# Editing a nanobody against a bacterial tRNA-specific adenosine deaminase

Target, the deaminase or possibly one domain of it: MNPRAAGGLGSNPGTPGARDAGPGPTDDARMEERPDADEHWMREALAEARRAASFGEVPIGAVVVHQGRVVARAHNWRETWRDPTAHAELIALQEASRRLGGWRLAECHLYVTLEPCPMCAGAAMLARVARIVFGAADPKGGALISRMNVLTPGLWNHQPIITGGILGEECGMILKEFFRSLRQARP

Starting nanobody: QVQLVESGGGLVQAGGSLRLSCAASGRTFKDYAMGWFRQAPGKEREFVAVVSASGENTDYAHSVKGRFTISRDNAKNTVYLQMNSLKPEDTAVYYCAVIVGSSSRGGASYWGQGTQVTVSS

Co-folded model of the target and the binder:
């Protein structure tokens, strides 16, 4: 028998609690249903982007959230791995599939600091993610709102909810700073 | 311009160890992430390990994880690759490289000349 938890929000199962800051997911399922929950998860993706920058990689980061927890996190590895497909989103989706034990990532939300390219938008749709949330728009390669929309409603047998602009200014600034430093400090 | 010189390669029996060094000269070494790559005869050059500019972050190819350790000494402008539990499939020319991000330009175009590692069974 589980007594009703105090909280003033009307739902007890999955109620927020304190959690360690490790690489695992956060335990606050209610955070996913509010605008500040989206900012919380995007800050996790930004941390991955900063890790990418420490390796000299373009600072793009992603996390996959399931039931209020980060189940996968990744960043761009294109230069280091010499792999044109080593994008933050694709790596995170692959890891989430491994950790959840299946290719269907239903009820998963993908957070990425930069608008997905056509490959990653397609990968998220094929994985059946419920939401794609991105930070900065990508005028040069973005495939949801900028260069094209590869996930136009009605086009496929699955339609993620798409949200852009979450911490968009901060996500864009980390990229601007990276490319500025690259132009000034070339070996 | 940065110049990179690898050393420490040689012939070693399987199960043995080697430590590779990469000495950098020229521009400020400590500002860049550094990596090790390898190329076996008839194969493409492949990623082995990378270390961030500060030395705080590292990552490895799956095939070497747990056996190889990358490190750097910024005071000596040197990157190391400690290779333990060597296997014949680790036989390759090992290259040190500067990792430079690019959206439209070449990445790590600054390579050393390489050092041969041969692991005998």
């Amino acid at each position: 028998m589980n007594p009703r938890a105090a909280g003033g929000l009307g739902s007890n199962p999955g109620t927020p609690g304190a959690r360690d800051a490790g690489p695992g997911p956060t335990d606050d399922a209610r955070m996913e249903e509010r605008p500040d929950a989206d900012e919380h998860w995007m800050r996790e993706a930004l941390a991955e982007a900063r890790r990418a920058a420490s390796f000299g990689e373009v600072p793009i980061g992603a996390v996959v959230v399931h039931q209020g927890r980060v189940v996968a996190r990744a960043h761009n590895w294109r230069e280091t791995w010499r792999d044109p497909t080593a994008h933050a989103e694709l790596i995170a989706l692959q890891e989430a599939s491994r950790r959840l034990g299946g290719w269907r990532l239903a009820e998963c939300h993908l957070y990425v600091t930069l608008e997905p390219c056509p490959m990653c938008a397609g990968a998220a749709m094929l994985a059946r993610v419920a939401r794609i949330v991105f930070g900065a728009a990508d005028p040069k390669g973005g495939a949801l709102i900028s260069r094209m929309n590869v996930l136009t409603p009605g086009l496929w047998n699955h339609q993620p909810i798409i949200t852009g602009g979450i911490l968009g200014e901060e996500c864009g600034m980390i990229l601007k700073e990276f490319f500025r430093s690259l132009r000034q400090a070339r070996p | 311009q940065v110049q990179l010189v690898e050393s420490g390669g040689g012939l070693v029996q399987a199960g043995g160890s080697l430590r590779l060094s990469c000495a950098a000269s020229g521009r400020t070494f400590k500002d860049y992430a550094m990596g090790w790559f390898r190329q076996a005869p008839g194969k493409e050059r492949e990623f082995v390990a990378v270390v961030s500019a500060s030395g705080e972050n590292t990552d490895y190819a799956h095939s070497v994880k747990g056996r190889f350790t990358i490190s750097r000494d910024n005071a000596k402008n040197t990157v190391y690759l400690q290779m333990n539990s060597l296997k014949p499939e680790d036989t390759a020319v090992y290259y040190c490289a500067v990792i430079v991000g690019s959206s439209s330009r070449g990445g790590a175009s600054y390579w050393g000349q390489g050092t041969q590692v041969t692991v005998s069974s």

Both chains are numbered sequentially, so nanobody positions do not follow an antibody numbering scheme. Nothing here was measured: all structures and outcomes came from prediction.

The site combined helices and loops. The binder's CDR2 and nearby framework covered target R51, S54, F55, W77, T80 and W81. CDR3 reached target G56 and E79, while both CDR1 and CDR3 met the target's tail, A185 to P187. Each design was made from, and compared with, the best one so far, called the incumbent.

## 1. S52G/D59Y

In CDR2, binder S52 rested against target S54 and F55, and binder D59 against target W77. Changing both was predicted to be very harmful, and no reliable pose emerged. Glycine may have loosened the loop, or tyrosine may have crowded W77, but the pair could not be separated.

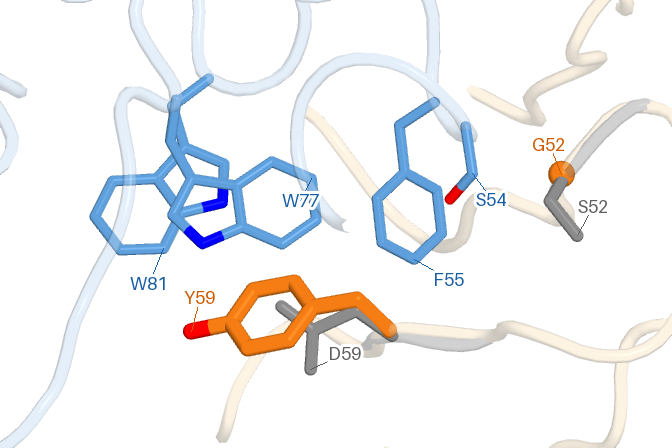
S52G/D59Y laid onto the earlier pose near target S54, F55, W77 and W81, with old side chains gray, new ones orange and target residues blue. Each close-up shows one of several predicted models, with close polar atoms joined by dashes; only those that persist from model to model count as bonds in the text.

## 2. G101A/Y110K

Binder G101 in CDR3 shared a backbone hydrogen bond with target G56, while binder Y110 lay against target P187 and hydrogen-bonded to its backbone. This design came out ahead in the prediction and became the incumbent.

A101 kept the backbone bond and added packing with target E79 and F178, whereas K110 found no lasting partner. The new methyl group plausibly filled a small gap, though neither edit was tested alone.

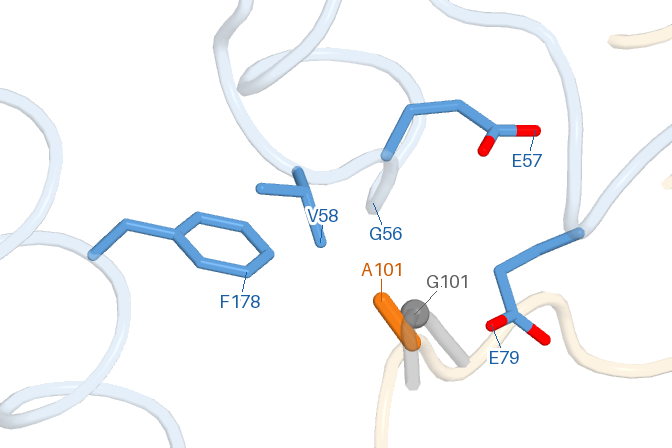
G101A near target G56, E79 and F178, with the old binder laid onto the new pose.

## 3. Y32I/S52V

Binder Y32 in CDR1 only grazed target A185 to P187 in the incumbent, and binder S52 sat against target S54 and F55. Predicted affinity decreased sharply, leaving no dependable pose. Both replacements branch at the beta carbon, which may have strained their loops, and both removed a hydroxyl.

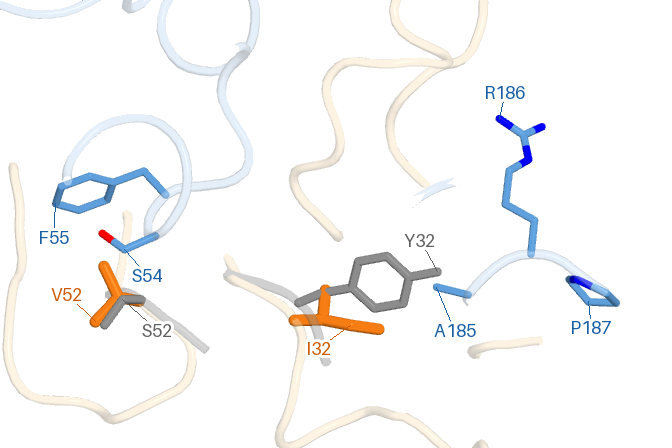
Y32I/S52V near target S54, F55 and A185 to P187.

## 4. S52N

Here binder S52, against target S54 and F55, was edited alone. The design was predicted to bind worse. N52 touched the same two residues without gaining a hydrogen bond, suggesting that a larger polar group added bulk for no return.

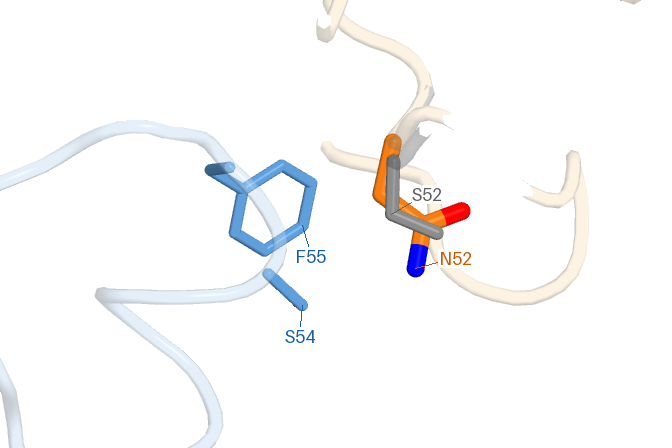
S52N beside target S54 and F55.

## 5. S52T/T58Y

The same binder serine was edited together with T58, whose backbone hydrogen-bonded to target R51. The pair came out far behind in the prediction.

T52 still met target S54 and F55, but Y58 lost the R51 bond and merely brushed F55. Binder N57 also lost its bond to target S54. The added bulk probably shifted CDR2 away from its polar partners.

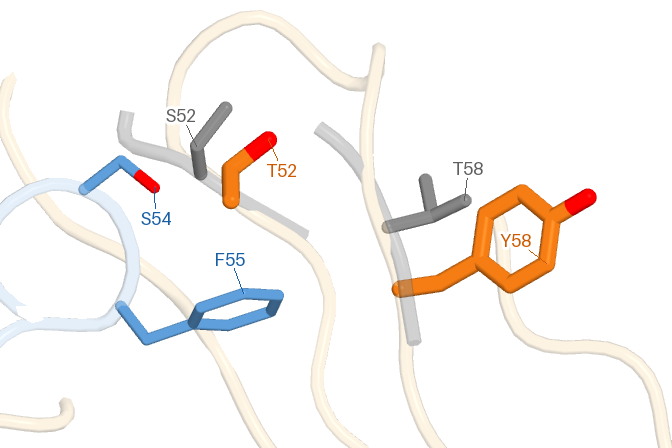
S52T/T58Y near target S54 and F55.

## 6. T28S

Binder T28 in CDR1 had no consistent contact with the target. Serine was predicted to be harmless but no improvement, so the incumbent stayed. S28 made no steady contact either, and although binder N57 stopped packing against target R51, that had no apparent cost.

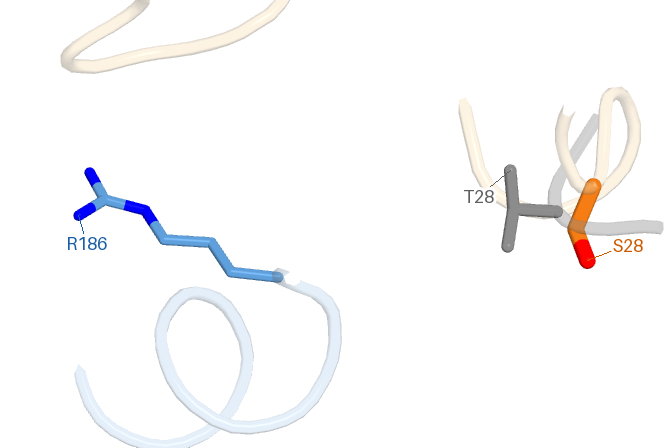
T28S with target R186.

## 7. T58A/I99V

Binder T58 held target R51 through its backbone, and binder I99 in CDR3 lightly touched target F55, G56, E57, E79 and T80. Shortening both decreased predicted affinity.

A58 kept the R51 bond, which needs no particular side chain. V99 skimmed only F55 and T80, and binder A101 lost its packing with target E79. Isoleucine may have helped seat CDR3, although a cost from T58A could not be excluded.

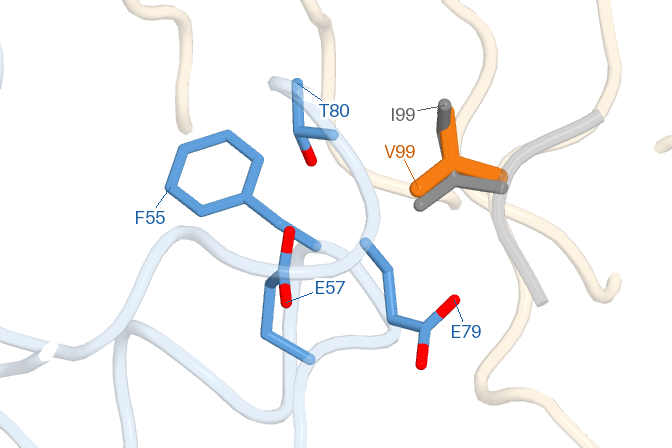
I99V near target F55, E57, E79 and T80.

## 8. V50A/D59T

Binder V50 packed against target F55, W77 and T80, with binder D59 also on W77. The design was predicted to bind much worse and had no trustworthy pose. Alanine could have left a cavity in this largely hydrophobic patch, but the loss of the aspartate may also have mattered.

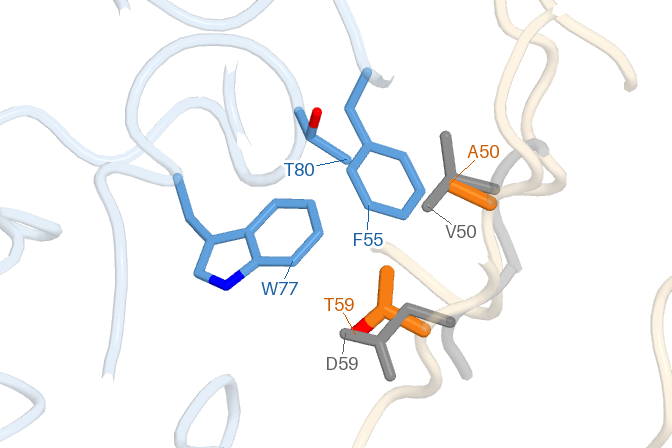
V50A/D59T near target F55, W77 and T80.

## 9. V51L/S52Q

Binder V51 made only glancing contact with target F55, while its neighbor S52 lay against target S54 and F55. Enlarging both was predicted to be strongly harmful, and the pose became uncertain. Glutamine may have been too long for the space, or leucine may have disturbed the base of CDR2.

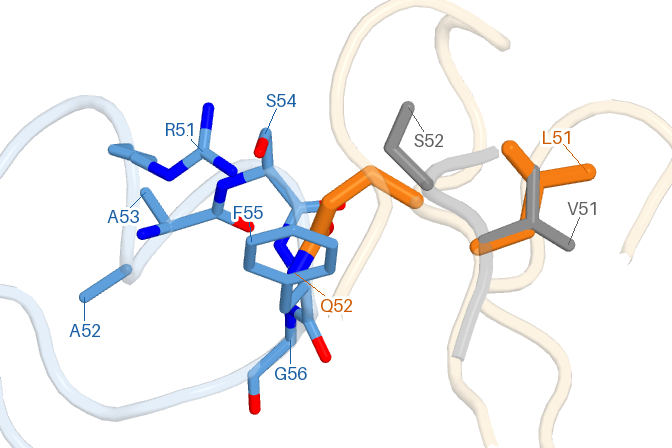
V51L/S52Q laid onto the earlier pose beside target R51 to G56.

## 10. V100H/S102G

In the incumbent's CDR3, V100 just reached target G56 and E79, and S102 brushed E79. Predicted affinity increased, and both edits were carried forward in a new incumbent.

H100 packed against target L182, G102 lightly touched the same leucine, and binder R27 picked up contact with target P187. The histidine ring likely offered leucine a broader surface, and glycine may have let the loop turn more easily.

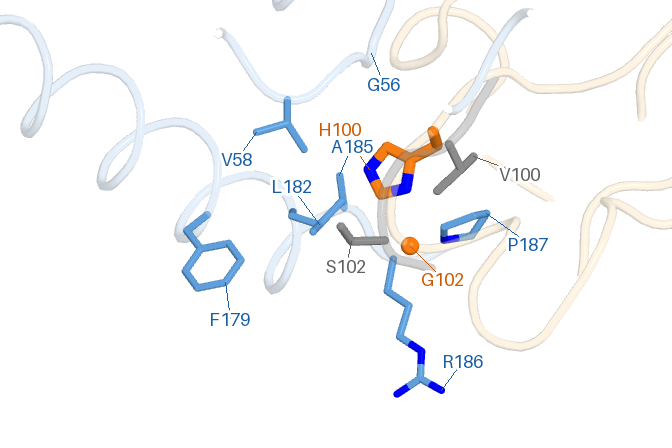
V100H/S102G near target G56, F179, L182 and A185 to P187.

## 11. A101T/G102L

Binder A101 bonded to the backbone of target G56 and packed against target E79 and F178, while binder G102 grazed target L182. This pair fell far behind in the prediction, with no credible pose. The likeliest reading was that this stretch of CDR3 lacked room for one or both larger side chains.

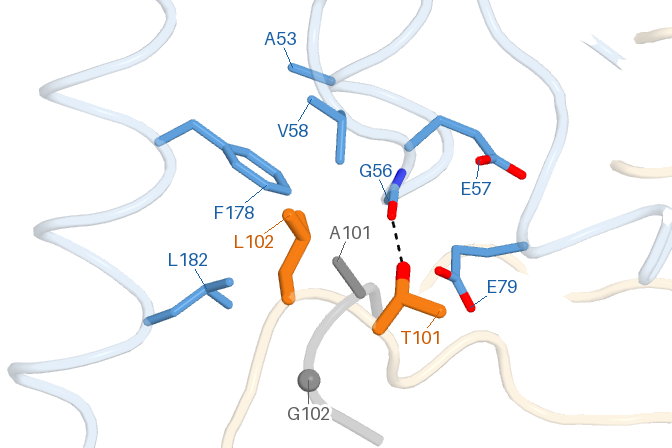
A101T/G102L near target G56, E79, F178 and L182.

## 12. Y32F/A101R

Binder Y32 now hydrogen-bonded to the backbone of target A185 and lay against target P187. Binder A101 still met target G56, E79 and F178. The design was predicted to bind worse.

F32, lacking the hydroxyl, held no steady contact. R101 packed against target G56 and L182 but gave up alanine's backbone bond and its E79 and F178 contacts, and binder H100 lost L182. Arginine formed no salt bridge with E79 and may simply have displaced the loop. Either edit could have caused the decline.

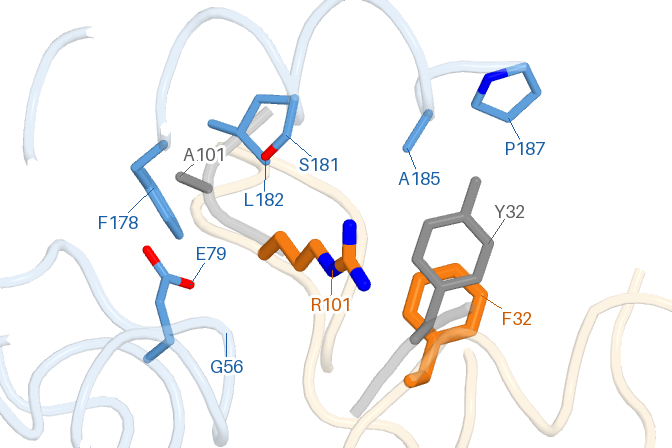
Y32F/A101R near target G56, E79, F178, L182, A185 and P187.

## 13. K110Y

Binder K110 had no stable target contact, and this edit returned it to the starting tyrosine. The reversal was predicted to be helpful and became the incumbent.

Y110 packed against target P187, and binder Y32 gained a bond to the backbone of target R186. These gains apparently outweighed the loss of binder R27's contact with P187 and binder A101's bond to target G56. Aromatic rings stack well on proline, which probably explained the preference. It also suggested that design 2 had advanced despite its lysine.

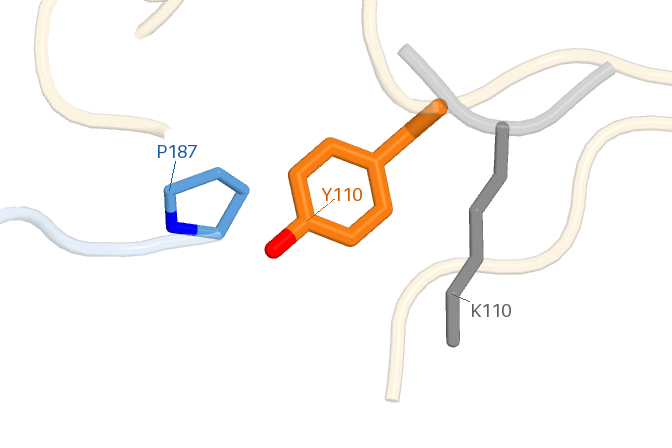
K110Y beside target P187, with the old binder laid onto the new pose.

## 14. S52N/A53I

Binder S52 rested on target S54 and F55, and binder A53 made faint contact with S54. Predicted affinity decreased.

N52 kept the packing and hydrogen-bonded to target S54, and I53 added a backbone bond to that residue. However, binder N57 lost its own S54 bond and binder T58 lost target R51. The loop seemed to have traded its original bonds for a less favorable arrangement.

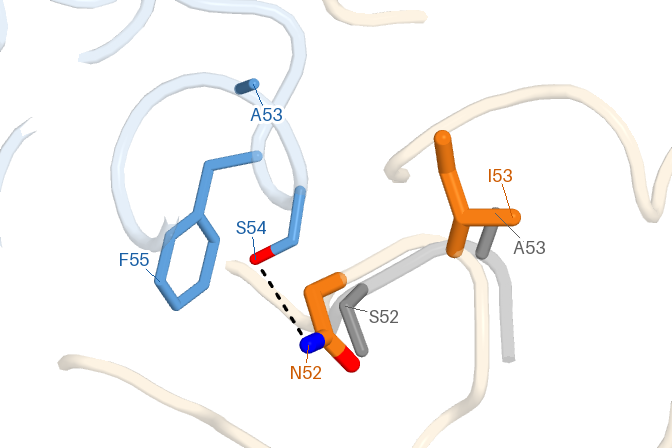
S52N/A53I near target A53, S54 and F55.

## 15. G107N

Binder G107 in CDR3 hydrogen-bonded to target E79 through its backbone. Asparagine came out behind in the prediction.

N107 had no persistent target contact, and the return of binder R27 to target P187 and of binder A101's bond to target G56 did not compensate. Glycine probably allowed a backbone shape or close approach that the E79 bond required.

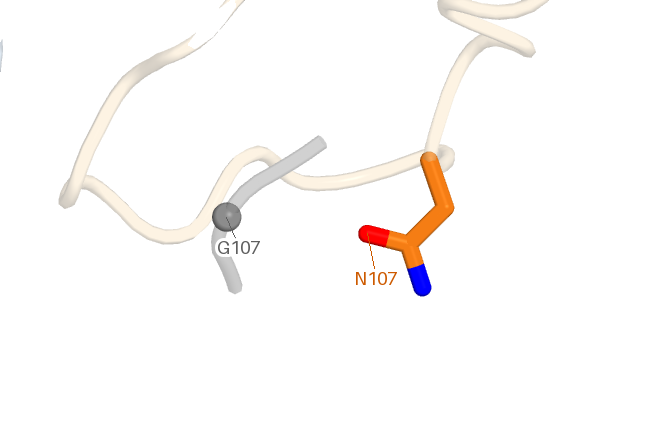
G107N with the old binder laid onto the new pose and no target residue close enough to be drawn.

## 16. N57L/H100V

Binder N57 hydrogen-bonded to target R51 and S54 and packed against F55, while binder H100 touched target L182 and P187. Replacing both was predicted to be very harmful.

L57 kept F55, but its side chain could make no hydrogen bonds. V100 kept P187 and lost L182. Binder G107 also lost its bond to target E79, although binder A101 regained its bond to target G56. Contacts were thus lost in two loops, and both losses may have contributed.

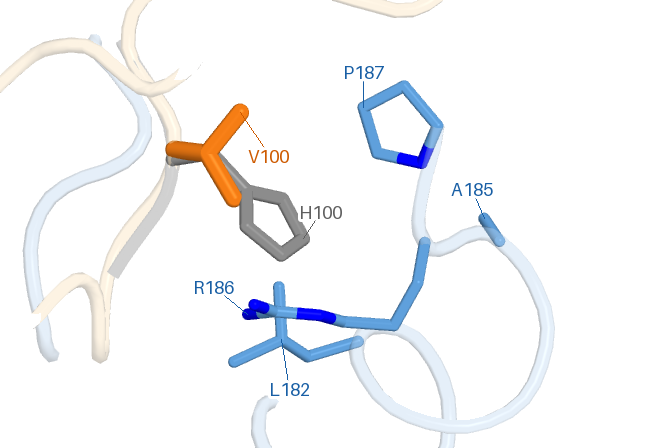
H100V near target L182 and A185 to P187.

## 17. S52N/H100V

Binder S52 lay against target S54 and F55, and binder H100 against target L182 and P187. The design was predicted to bind far worse, without a convincing pose. S52N alone had cost less in an earlier incumbent, hinting that removing the histidine added to the damage.

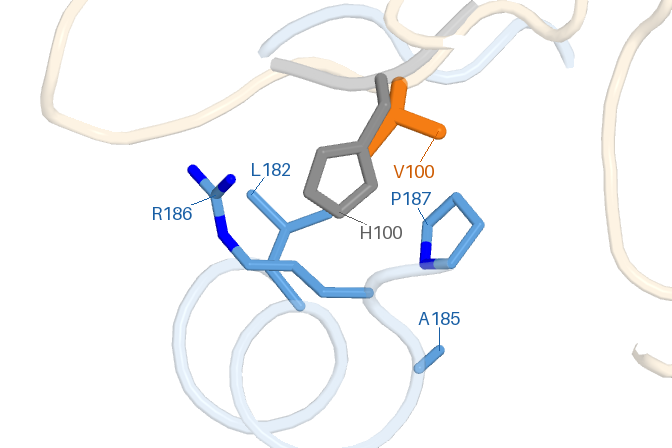
H100V shown with target L182, A185, R186 and P187.

## What the predictions favored

The best design overall was design 13: QVQLVESGGGLVQAGGSLRLSCAASGRTFKDYAMGWFRQAPGKEREFVAVVSASGENTDYAHSVKGRFTISRDNAKNTVYLQMNSLKPEDTAVYYCAVIHAGSSRGGASYWGQGTQVTVSS

It differed from the start by V100H/G101A/S102G, with Y110 restored. It was predicted to bind far better than the start, though its modelled interface was only moderately confident.

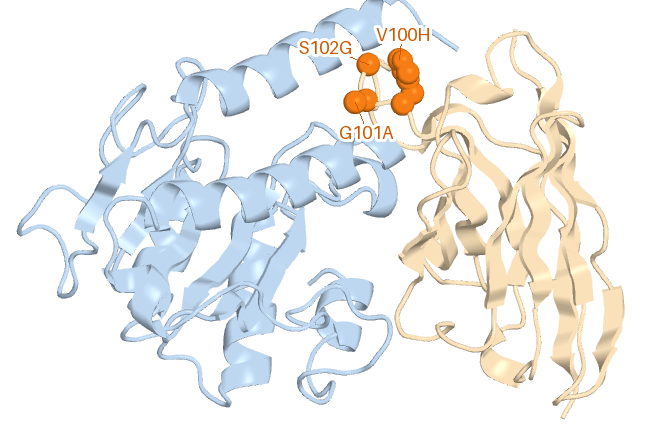
The final complex, with the target pale blue, the binder pale orange and the side chains that differ from the start as orange spheres.

Around target F55, W77, T80 and W81, the predictions favored keeping the starting surface: hydrophobic binder A33, F37, F47 and V50, with D59 beside W77. Polar binder N57 and the T58 backbone held target R51 and S54. Binder position 52 appeared to suit a small serine. Every design that replaced it fell behind, although only asparagine was tested alone.

In CDR3, the favored pattern was a ring at binder position 100 against target L182 and P187, a small alanine at 101 against target E79, F178 and L182, and glycine at 102. Binder G107 supplied a backbone bond to E79. The target's tail was best met by tyrosines, with binder Y32 bonding to the A185 and R186 backbone and binder Y110 lying on P187.

The predictions argued against lysine at binder position 110 and asparagine at 52 or 107. Less directly, from paired edits, they argued against extra bulk at 101 and 102, smaller residues at 50, 99 and 100, and the loss of the polar groups at 32 and 57.